# Designing a nanobody against endoribonuclease YbeY

The target is endoribonuclease YbeY from Candidatus Uhrbacteria: MITFEIEQDLVPKSSRLSGERLAAIAHAVSMREGADRGTIGVSFVDDAEIQRLNRLYRNKDKVTDVLSFASDYVEQTGHLGDVIIDFAQAERQAEGDIELELTDLLVHGILHVLGYDHEEPTDAERMFPLQDAIVADVL

The starting nanobody is: QVQLQESGGGLVQAGGSLRLSCAVSGITRRISRAYWYRQAPGKQRELVAIILKDGSTLYADSAKGRFTISRDNTKNTVYLQMDNLKPEDTAVYYCNAGVLLKGYWGQGTQVTVSS

A model of the two together, with the target as the first chain:
Amino acid sequence: MITFEIEQDLVPKSSRLSGERLAAIAHAVSMREGADRGTIGVSFVDDAEIQRLNRLYRNKDKVTDVLSFASDYVEQTGHLGDVIIDFAQAERQAEGDIELELTDLLVHGILHVLGYDHEEPTDAERMFPLQDAIVADVL
Amino acid sequence: QVQLQESGGGLVQAGGSLRLSCAVSGITRRISRAYWYRQAPGKQRELVAIILKDGSTLYADSAKGRFTISRDNTKNTVYLQMDNLKPEDTAVYYCNAGVLLKGYWGQGTQVTVSS
């Protein structure tokens, strides 16, 4: 249902999300969020680039682990949005399991692209249990 | 076995302060997200505050400006500092902490604010 356009050149081969893992993520999201169709762009960047994007688009001049951008023109383009992950930050916070960390960050970003947020406590109560359930499905 | 213990509740006069603690033991990974809830007699349980893995915080309207959630990852402990307490803050306060994709609940700690 959901497909990815992914670029992982900055990620060491041993840490990359496999095609099998990506397919499992797409399936788990589709089963829980219904029949959404479209492409999500996924890319990895370094600390400098994610800080630049965070400043430019969120007015926060600091490194963050993931940024997400939902498209306003899904029906016209089939593009749902983009998820941008800082691999270096993911590595720093992974606690020894980079594959789990990247999976969690990607699912978090996908949910933002699909319209979830956590700016208010009630939204967070909706989003985070769903995020955890999808990640558990993939493991 | 993951265990979660709230403490710091008690009886306090209006205008006073309390600090609640939520200590999580038996874990091999950091607490991901943590929540404080409260339930007054005869009312539904309500969310008070959330703290995320990165330390960022969210507050219900009833808590903004008076309560502060915080965490100490070296002690695996989450705190709720409650200032300027009012009788309507009287409730059992519950901590929920996420570890390895599961949420764990404590037994609750009673906060009673006298007028």

Residues are numbered sequentially along each chain, without an antibody numbering scheme. The site is a largely helical, acidic face of the target. The nanobody's CDR1 loop reaches target Glu95, Phe128 and Asp132, while CDR2 and the framework lie against Glu119, Pro121 and Glu125. CDR2 also meets Glu95 and Phe128, and CDR3 covers Asp132, Val135 and Ala136.

All structures and binding effects here are computed predictions, not measurements. Each round edits the baseline, the best design so far, and its edits are kept only if it ranks higher.

## CDR1 and the target's Asp132 helix

Problem: Round 1 makes R33K in CDR1. Can one positive side chain stand in for another?

Solution: The variant ranks far lower, and no reliable complex is predicted. Binder Arg33 lies against target Phe128 and forms a salt bridge with Asp132. Lysine keeps the charge but lacks the flat guanidinium group, which probably helps arginine serve an aromatic ring and a carboxylate at once.

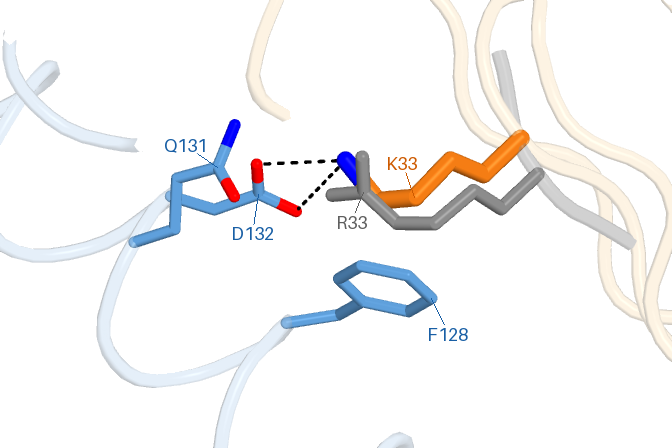
R33K near target Phe128, Gln131 and Asp132, with the old side chain gray, the new one orange and target residues blue. Each close-up shows one of several predicted models, with close polar atoms joined by dashes; only those that persist from model to model count as bonds in the text.

Problem: Round 2 pairs R33S with L101I in CDR3. What follows?

Solution: The pair is predicted to be strongly deleterious, leaving the placement uncertain. Serine is too short and uncharged to replace Arg33. Isoleucine reshapes binder Leu101, which rests on target Asp132, Val135 and Ala136, but its own effect cannot be separated.

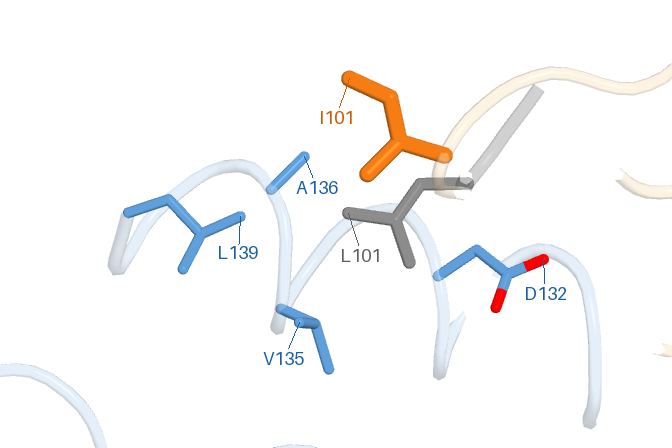
L101I, overlaid on the baseline pose, near target Asp132, Val135 and Ala136.

Problem: Round 3 combines R33K and Y35F in CDR1 with I50V and K53S in CDR2. How does it compare?

Solution: It ranks far lower, again without a trustworthy pose. The edits shorten binder Ile50 against target Pro121 and remove the charge that Lys53 offers Glu95. Since R33K alone already unsettles the complex, little can be learned about its companions.

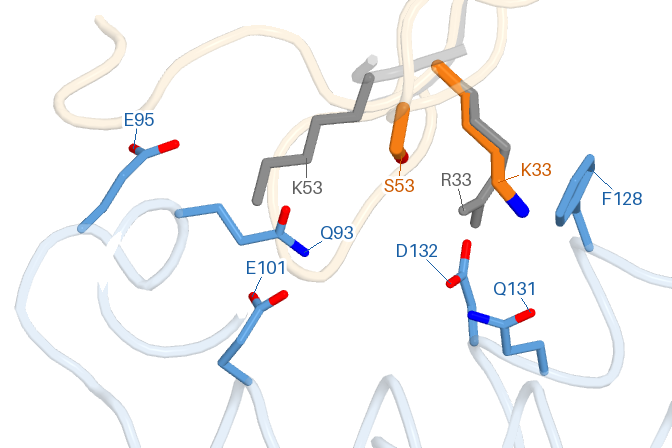
R33K and K53S, overlaid on the baseline pose, near target Glu95, Phe128 and Asp132.

Problem: Round 4 brings together R30S, R33Y, K53R and, in CDR3, G103S. Does the ranking move?

Solution: It falls far lower, and the binding mode is unresolved. Tyrosine at binder position 33 could meet target Phe128 but cannot form a salt bridge with Asp132. That is a plausible cause, although the other edits are untested alone.

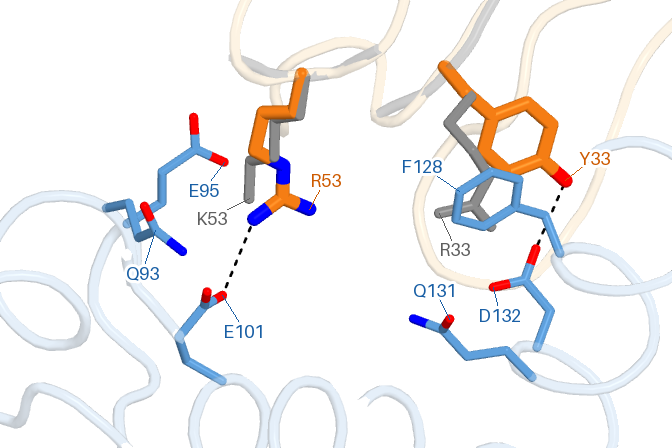
K53R and R33Y near target Glu95, Glu101, Phe128 and Asp132.

## The target's Glu95 loop and Pro121 patch

Problem: Round 5 makes R30S alone. What does a small polar side chain do here?

Solution: The edit is predicted to be beneficial and enters the baseline. Binder Arg30 lies against target Glu95 and hydrogen-bonds to it through the backbone, without a salt bridge. Ser30 keeps that bond and adds another, so a short hydroxyl seems to suit this carboxylate better.

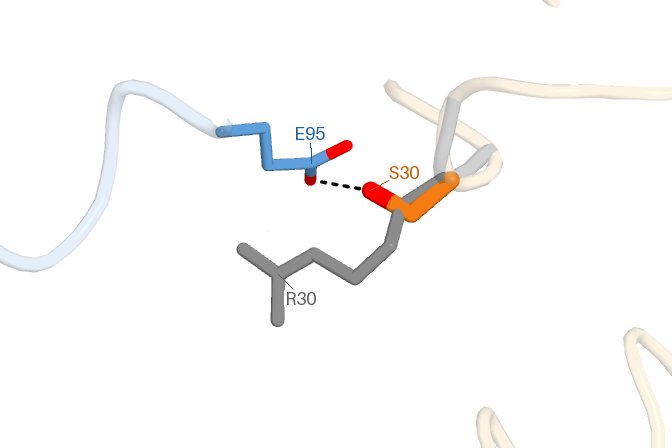
R30S beside target Glu95.

Problem: Round 6 makes S30P, R33L, K53E and, in CDR2, Y59K. What is the result?

Solution: The design ranks far lower and has no dependable pose. Proline lacks both the backbone NH and the hydroxyl that binder Ser30 can offer target Glu95. Leu33 cannot pair with Asp132, and Glu53 adds negative charge near an acidic surface. Any of these could contribute.

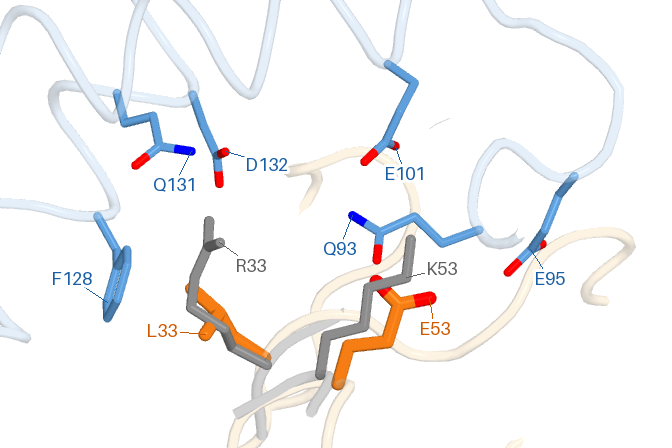
R33L and K53E, overlaid on the baseline pose, near target Glu95, Glu101, Phe128 and Asp132.

Problem: Round 7 makes I50Y and Y59M, both in CDR2. How does moving a tyrosine fare?

Solution: It ranks lower. Binder Tyr50 trades isoleucine's contact with target Pro121 for hydrogen bonds to His118 and packing on Ala124 and Phe128, while Met59 loses a marginal touch on Pro121. Binder Lys53 gains bonds to target Gln93 and Glu101, but binder Tyr37 lets go of Glu125, and Leu101 of Asp132. The contacts do not clearly explain the drop: new bonds need not improve a design.

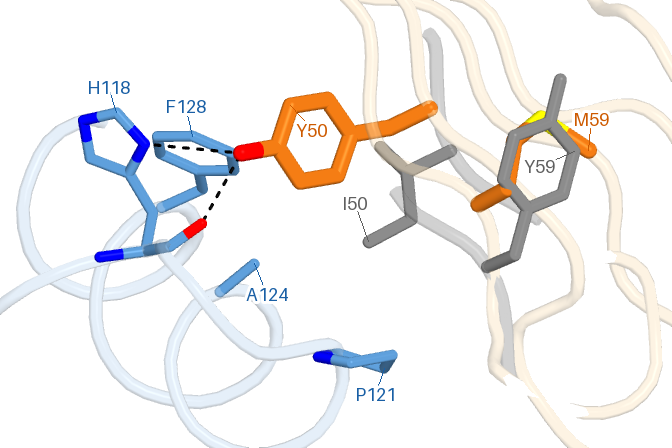
I50Y and Y59M near target His118, Pro121, Ala124 and Phe128.

Problem: Round 8 makes R29E and Y35E in CDR1, with I50L and L58R in CDR2. What comes of rearranging the charges?

Solution: The combination is predicted to be strongly deleterious, with no settled complex. R29E reverses a charge paired with target Glu95, and Y35E puts a carboxylate near Phe128. The CDR2 edits alter packing on Glu119 and Pro121. Repulsion from the acidic target is a likely factor, though unisolated.

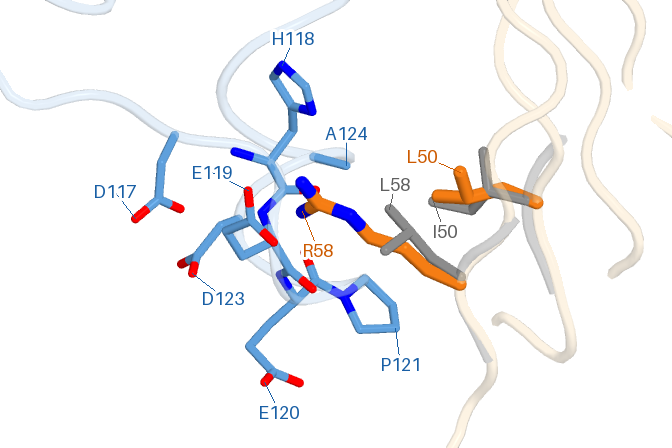
L58R and I50L, overlaid on the baseline pose, near target Glu119, Glu120 and Pro121.

## The target's Phe128 and nearby carboxylates

Problem: Round 9 makes R33W alone. Can a large aromatic ring take this position?

Solution: The variant ranks far lower, and its docking is uncertain. Tryptophan offers a flat surface for target Phe128 but no charge for Asp132. Together with the lysine result, this suggests the position needs both arginine's shape and its charge.

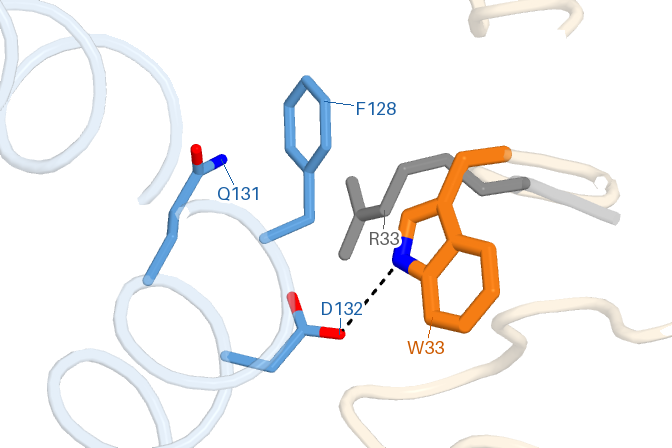
R33W near target Phe128, Gln131 and Asp132.

Problem: Round 10 pairs K53R in CDR2 with G98S in CDR3. What do these modest substitutions do?

Solution: The design ranks far higher and becomes the baseline. Binder Lys53 only grazes target Gln93 and Glu95, whereas Arg53 lies against Gln93, hydrogen-bonds to its backbone and forms a salt bridge with Glu101. Ser98 adds a hydrogen bond to target Asp132 where glycine has no steady contact. Both supply donors to an acceptor-rich surface, and neither can be credited alone.

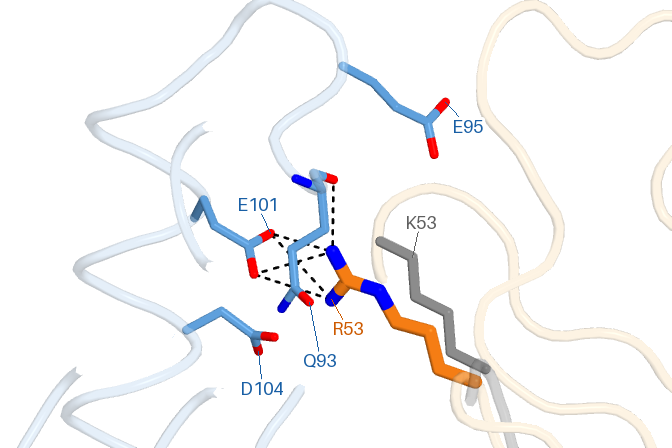
K53R near target Gln93, Glu95, Glu101 and Asp104.

Problem: Round 11 makes S32K and A34G in CDR1, plus V99I and L100N in CDR3. Where does it land?

Solution: It ranks higher, and all four edits are kept. Binder Lys32 bridges target Asp104 and Asp132, which serine does not reach. Binder Gly34 and Ile99 make no steady contact, and Asn100, like the leucine it replaces, only brushes the target's Leu100. Elsewhere, binder Arg29 stops packing on Glu95, Ile50 leaves Pro121, and Arg53 loses its backbone bond to Gln93. The new salt bridges are a tempting explanation, but the edits come as a group.

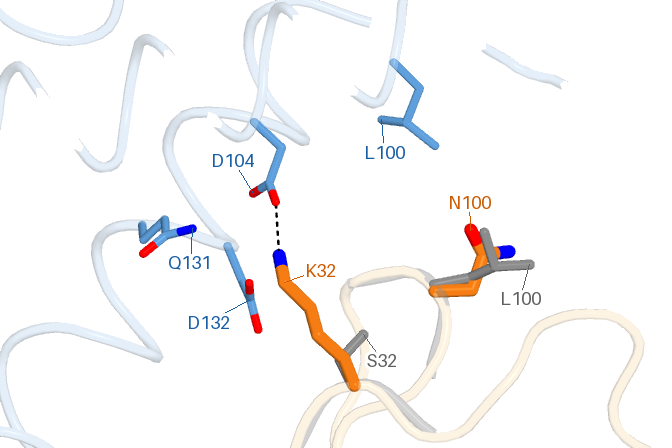
S32K and L100N near target Leu100, Asp104 and Asp132.

Problem: Round 12 makes R29G and L101E. What happens?

Solution: The pair ranks far lower. Binder Gly29 loses arginine's hydrogen bond to the backbone of target Ala94. The binder's new Glu101 still touches Val135 but sits close to target Asp104 and Asp132, where repulsion is expected. The bond between binder Tyr37 and target Glu125 also goes.

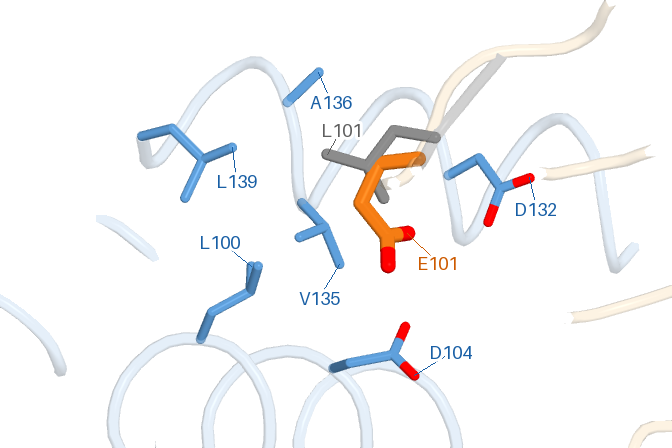
L101E near target Asp104, Asp132, Val135 and Ala136.

Problem: Round 13 makes R33N and Y35N. How do two amides serve in CDR1?

Solution: They are predicted to be deleterious. Binder Asn33 still meets target Phe128 but loses the Asp132 salt bridge, and Asn35 gives up tyrosine's faint contact with Phe128. The complex stays defined without Arg33, perhaps because binder Lys32 and Ser98 now also engage Asp132.

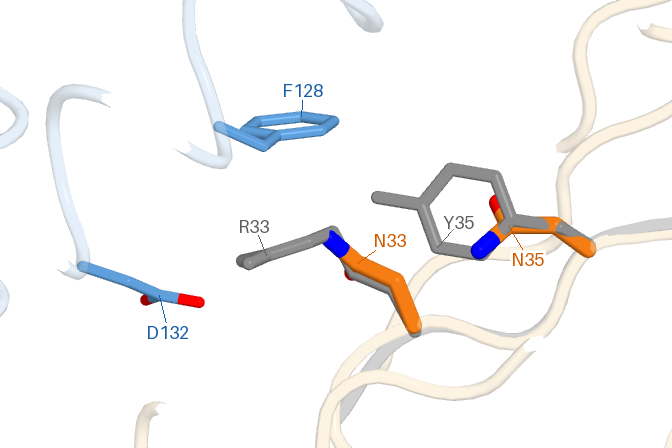
R33N and Y35N near target Phe128 and Asp132.

## CDR3 and the target's Asp132–Leu139 stretch

Problem: Round 14 makes S98R alone. What does another positive charge bring?

Solution: The design ranks far lower. Binder Arg98 replaces serine's hydrogen bond to target Asp132 with packing and a salt bridge, and Lys64 gains a bridge to Glu120. However, binder Leu101 slips from Asp132 and Val135 toward Leu139, and Tyr37 loses Glu125. Arginine probably crowds a spot that serine fits.

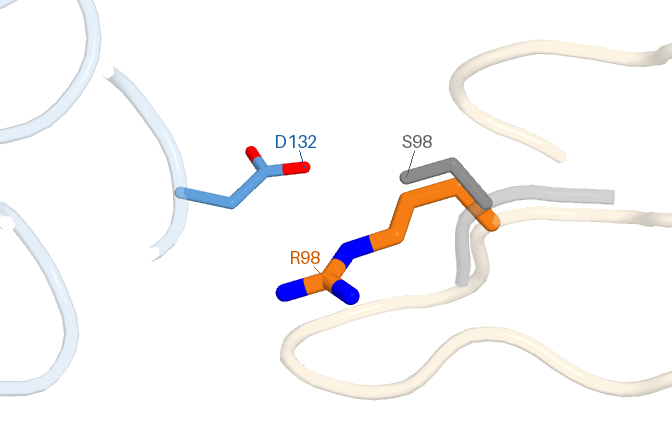
S98R beside target Asp132.

Problem: Round 15 combines R29P, Y35L, R53Y and L101P. How does this set rank?

Solution: It ranks far lower. Binder Tyr53 stays against target Gln93 but loses the salt bridges that Arg53 now makes with Asp65 and Glu101. Pro29 drops the Ala94 bond, Leu35 leaves Phe128, and Tyr37 loses Glu125. Binder Pro101 trades Asp132 for Leu139, and Asn100 settles against target Leu100 and Asp104. The added packing apparently cannot repay the lost polar bonds.

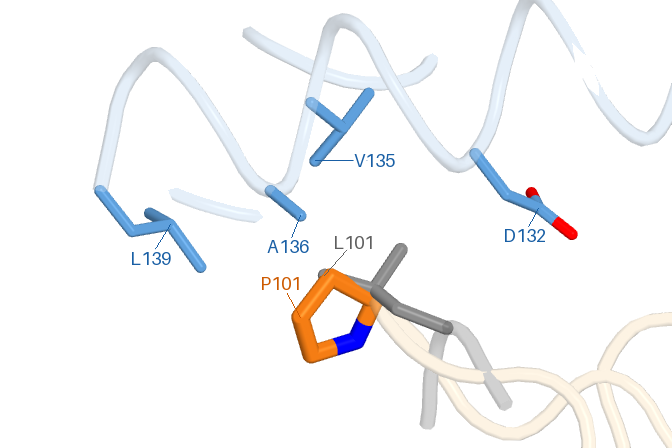
L101P near target Asp132, Val135, Ala136 and Leu139.

Problem: Round 16 makes K32L, R33V, Y35M and L101K. What if positive charge moves from CDR1 to CDR3?

Solution: The move is predicted to be strongly deleterious, and no convincing pose emerges. Both binder residues that form salt bridges with target Asp132 become nonpolar, while a lysine replaces the leucine on Val135 and Ala136. Either mismatch could matter.

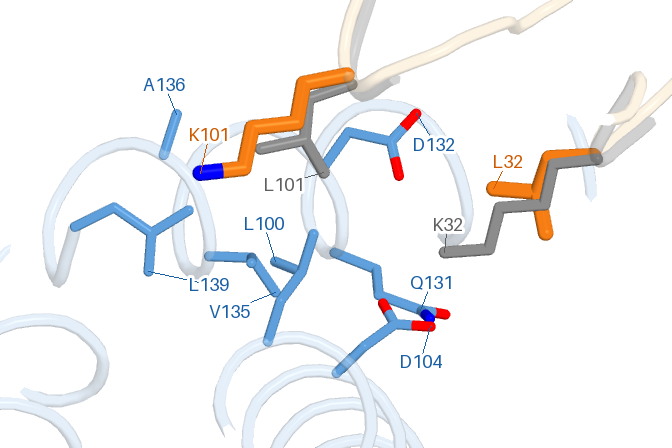
L101K and K32L, overlaid on the baseline pose, near target Asp104, Asp132 and Val135.

Problem: Round 17 makes K32Y alone. How much does this charge matter?

Solution: The edit is predicted to be neutral, so the baseline keeps lysine. Binder Tyr32 exchanges the salt bridges to target Asp104 and Asp132 for a hydrogen bond to Asp104, suggesting that a long neutral donor suffices. Binder Tyr37 loses Glu125 here too, so that loss alone is a poor explanation for earlier drops.

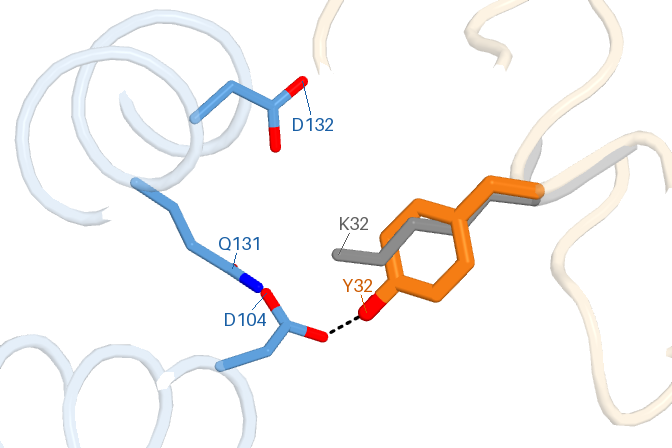
K32Y near target Asp104, Gln131 and Asp132.

Problem: Round 18 makes S98P and L101V. What do these compact nonpolar residues do in CDR3?

Solution: They rank lower. Binder Pro98 cannot donate serine's hydrogen bond to target Asp132, and the shorter Val101 keeps Val135 and Ala136 but no longer reaches Asp132. The Tyr37 bond to target Glu125 is again absent. Thinner contact around Asp132 is the likely cost.

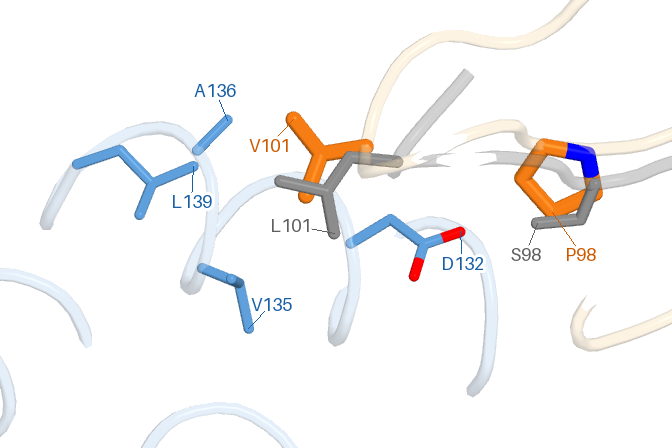
L101V and S98P near target Asp132, Val135 and Ala136.

## The whole interface

The best design comes from round 11 and carries R30S, S32K, A34G, K53R, G98S, V99I and L100N. It ranks far higher than the start, and its interface is confidently predicted.

Its sequence is: QVQLQESGGGLVQAGGSLRLSCAVSGITRSIKRGYWYRQAPGKQRELVAIILRDGSTLYADSAKGRFTISRDNTKNTVYLQMDNLKPEDTAVYYCNASINLKGYWGQGTQVTVSS

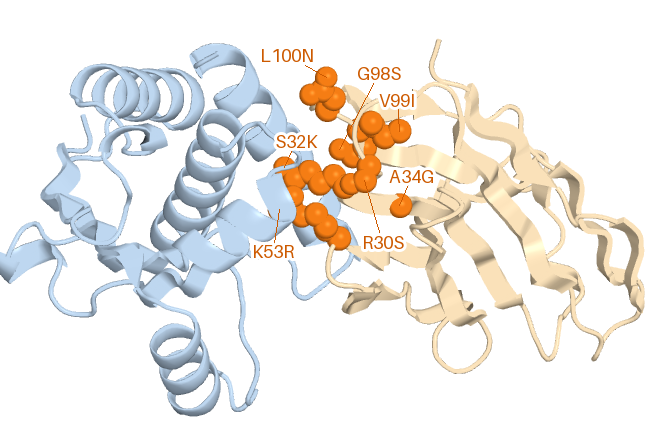
The final complex, with the target pale blue, the binder pale orange and side chains that differ from the start as orange spheres.

The predictions favor a binder built around target Asp132 and Phe128. Binder position 33 has the clearest preference, for arginine, which engages both. Beside it, they favor a small hydrogen-bond donor at 98, a long donor such as lysine or tyrosine at 32 for target Asp104, and leucine at 101 against Val135 and Ala136.

Toward the target's Glu95 loop, the favored design has serine at 30, arginine at 29 for the Ala94 backbone, and arginine at 53 for target Asp65 and Glu101. Binder Tyr37, Leu47, Leu52 and Leu58 complete the interface across target Glu119 to Phe128. Support for positions 29, 53 and 101 comes only from grouped edits.

The predictions argue against replacing binder Arg33, crowding position 98 and, less directly, placing carboxylates near the target's own. On this acidic face, positive charge is predicted to help only where the side chain also fits.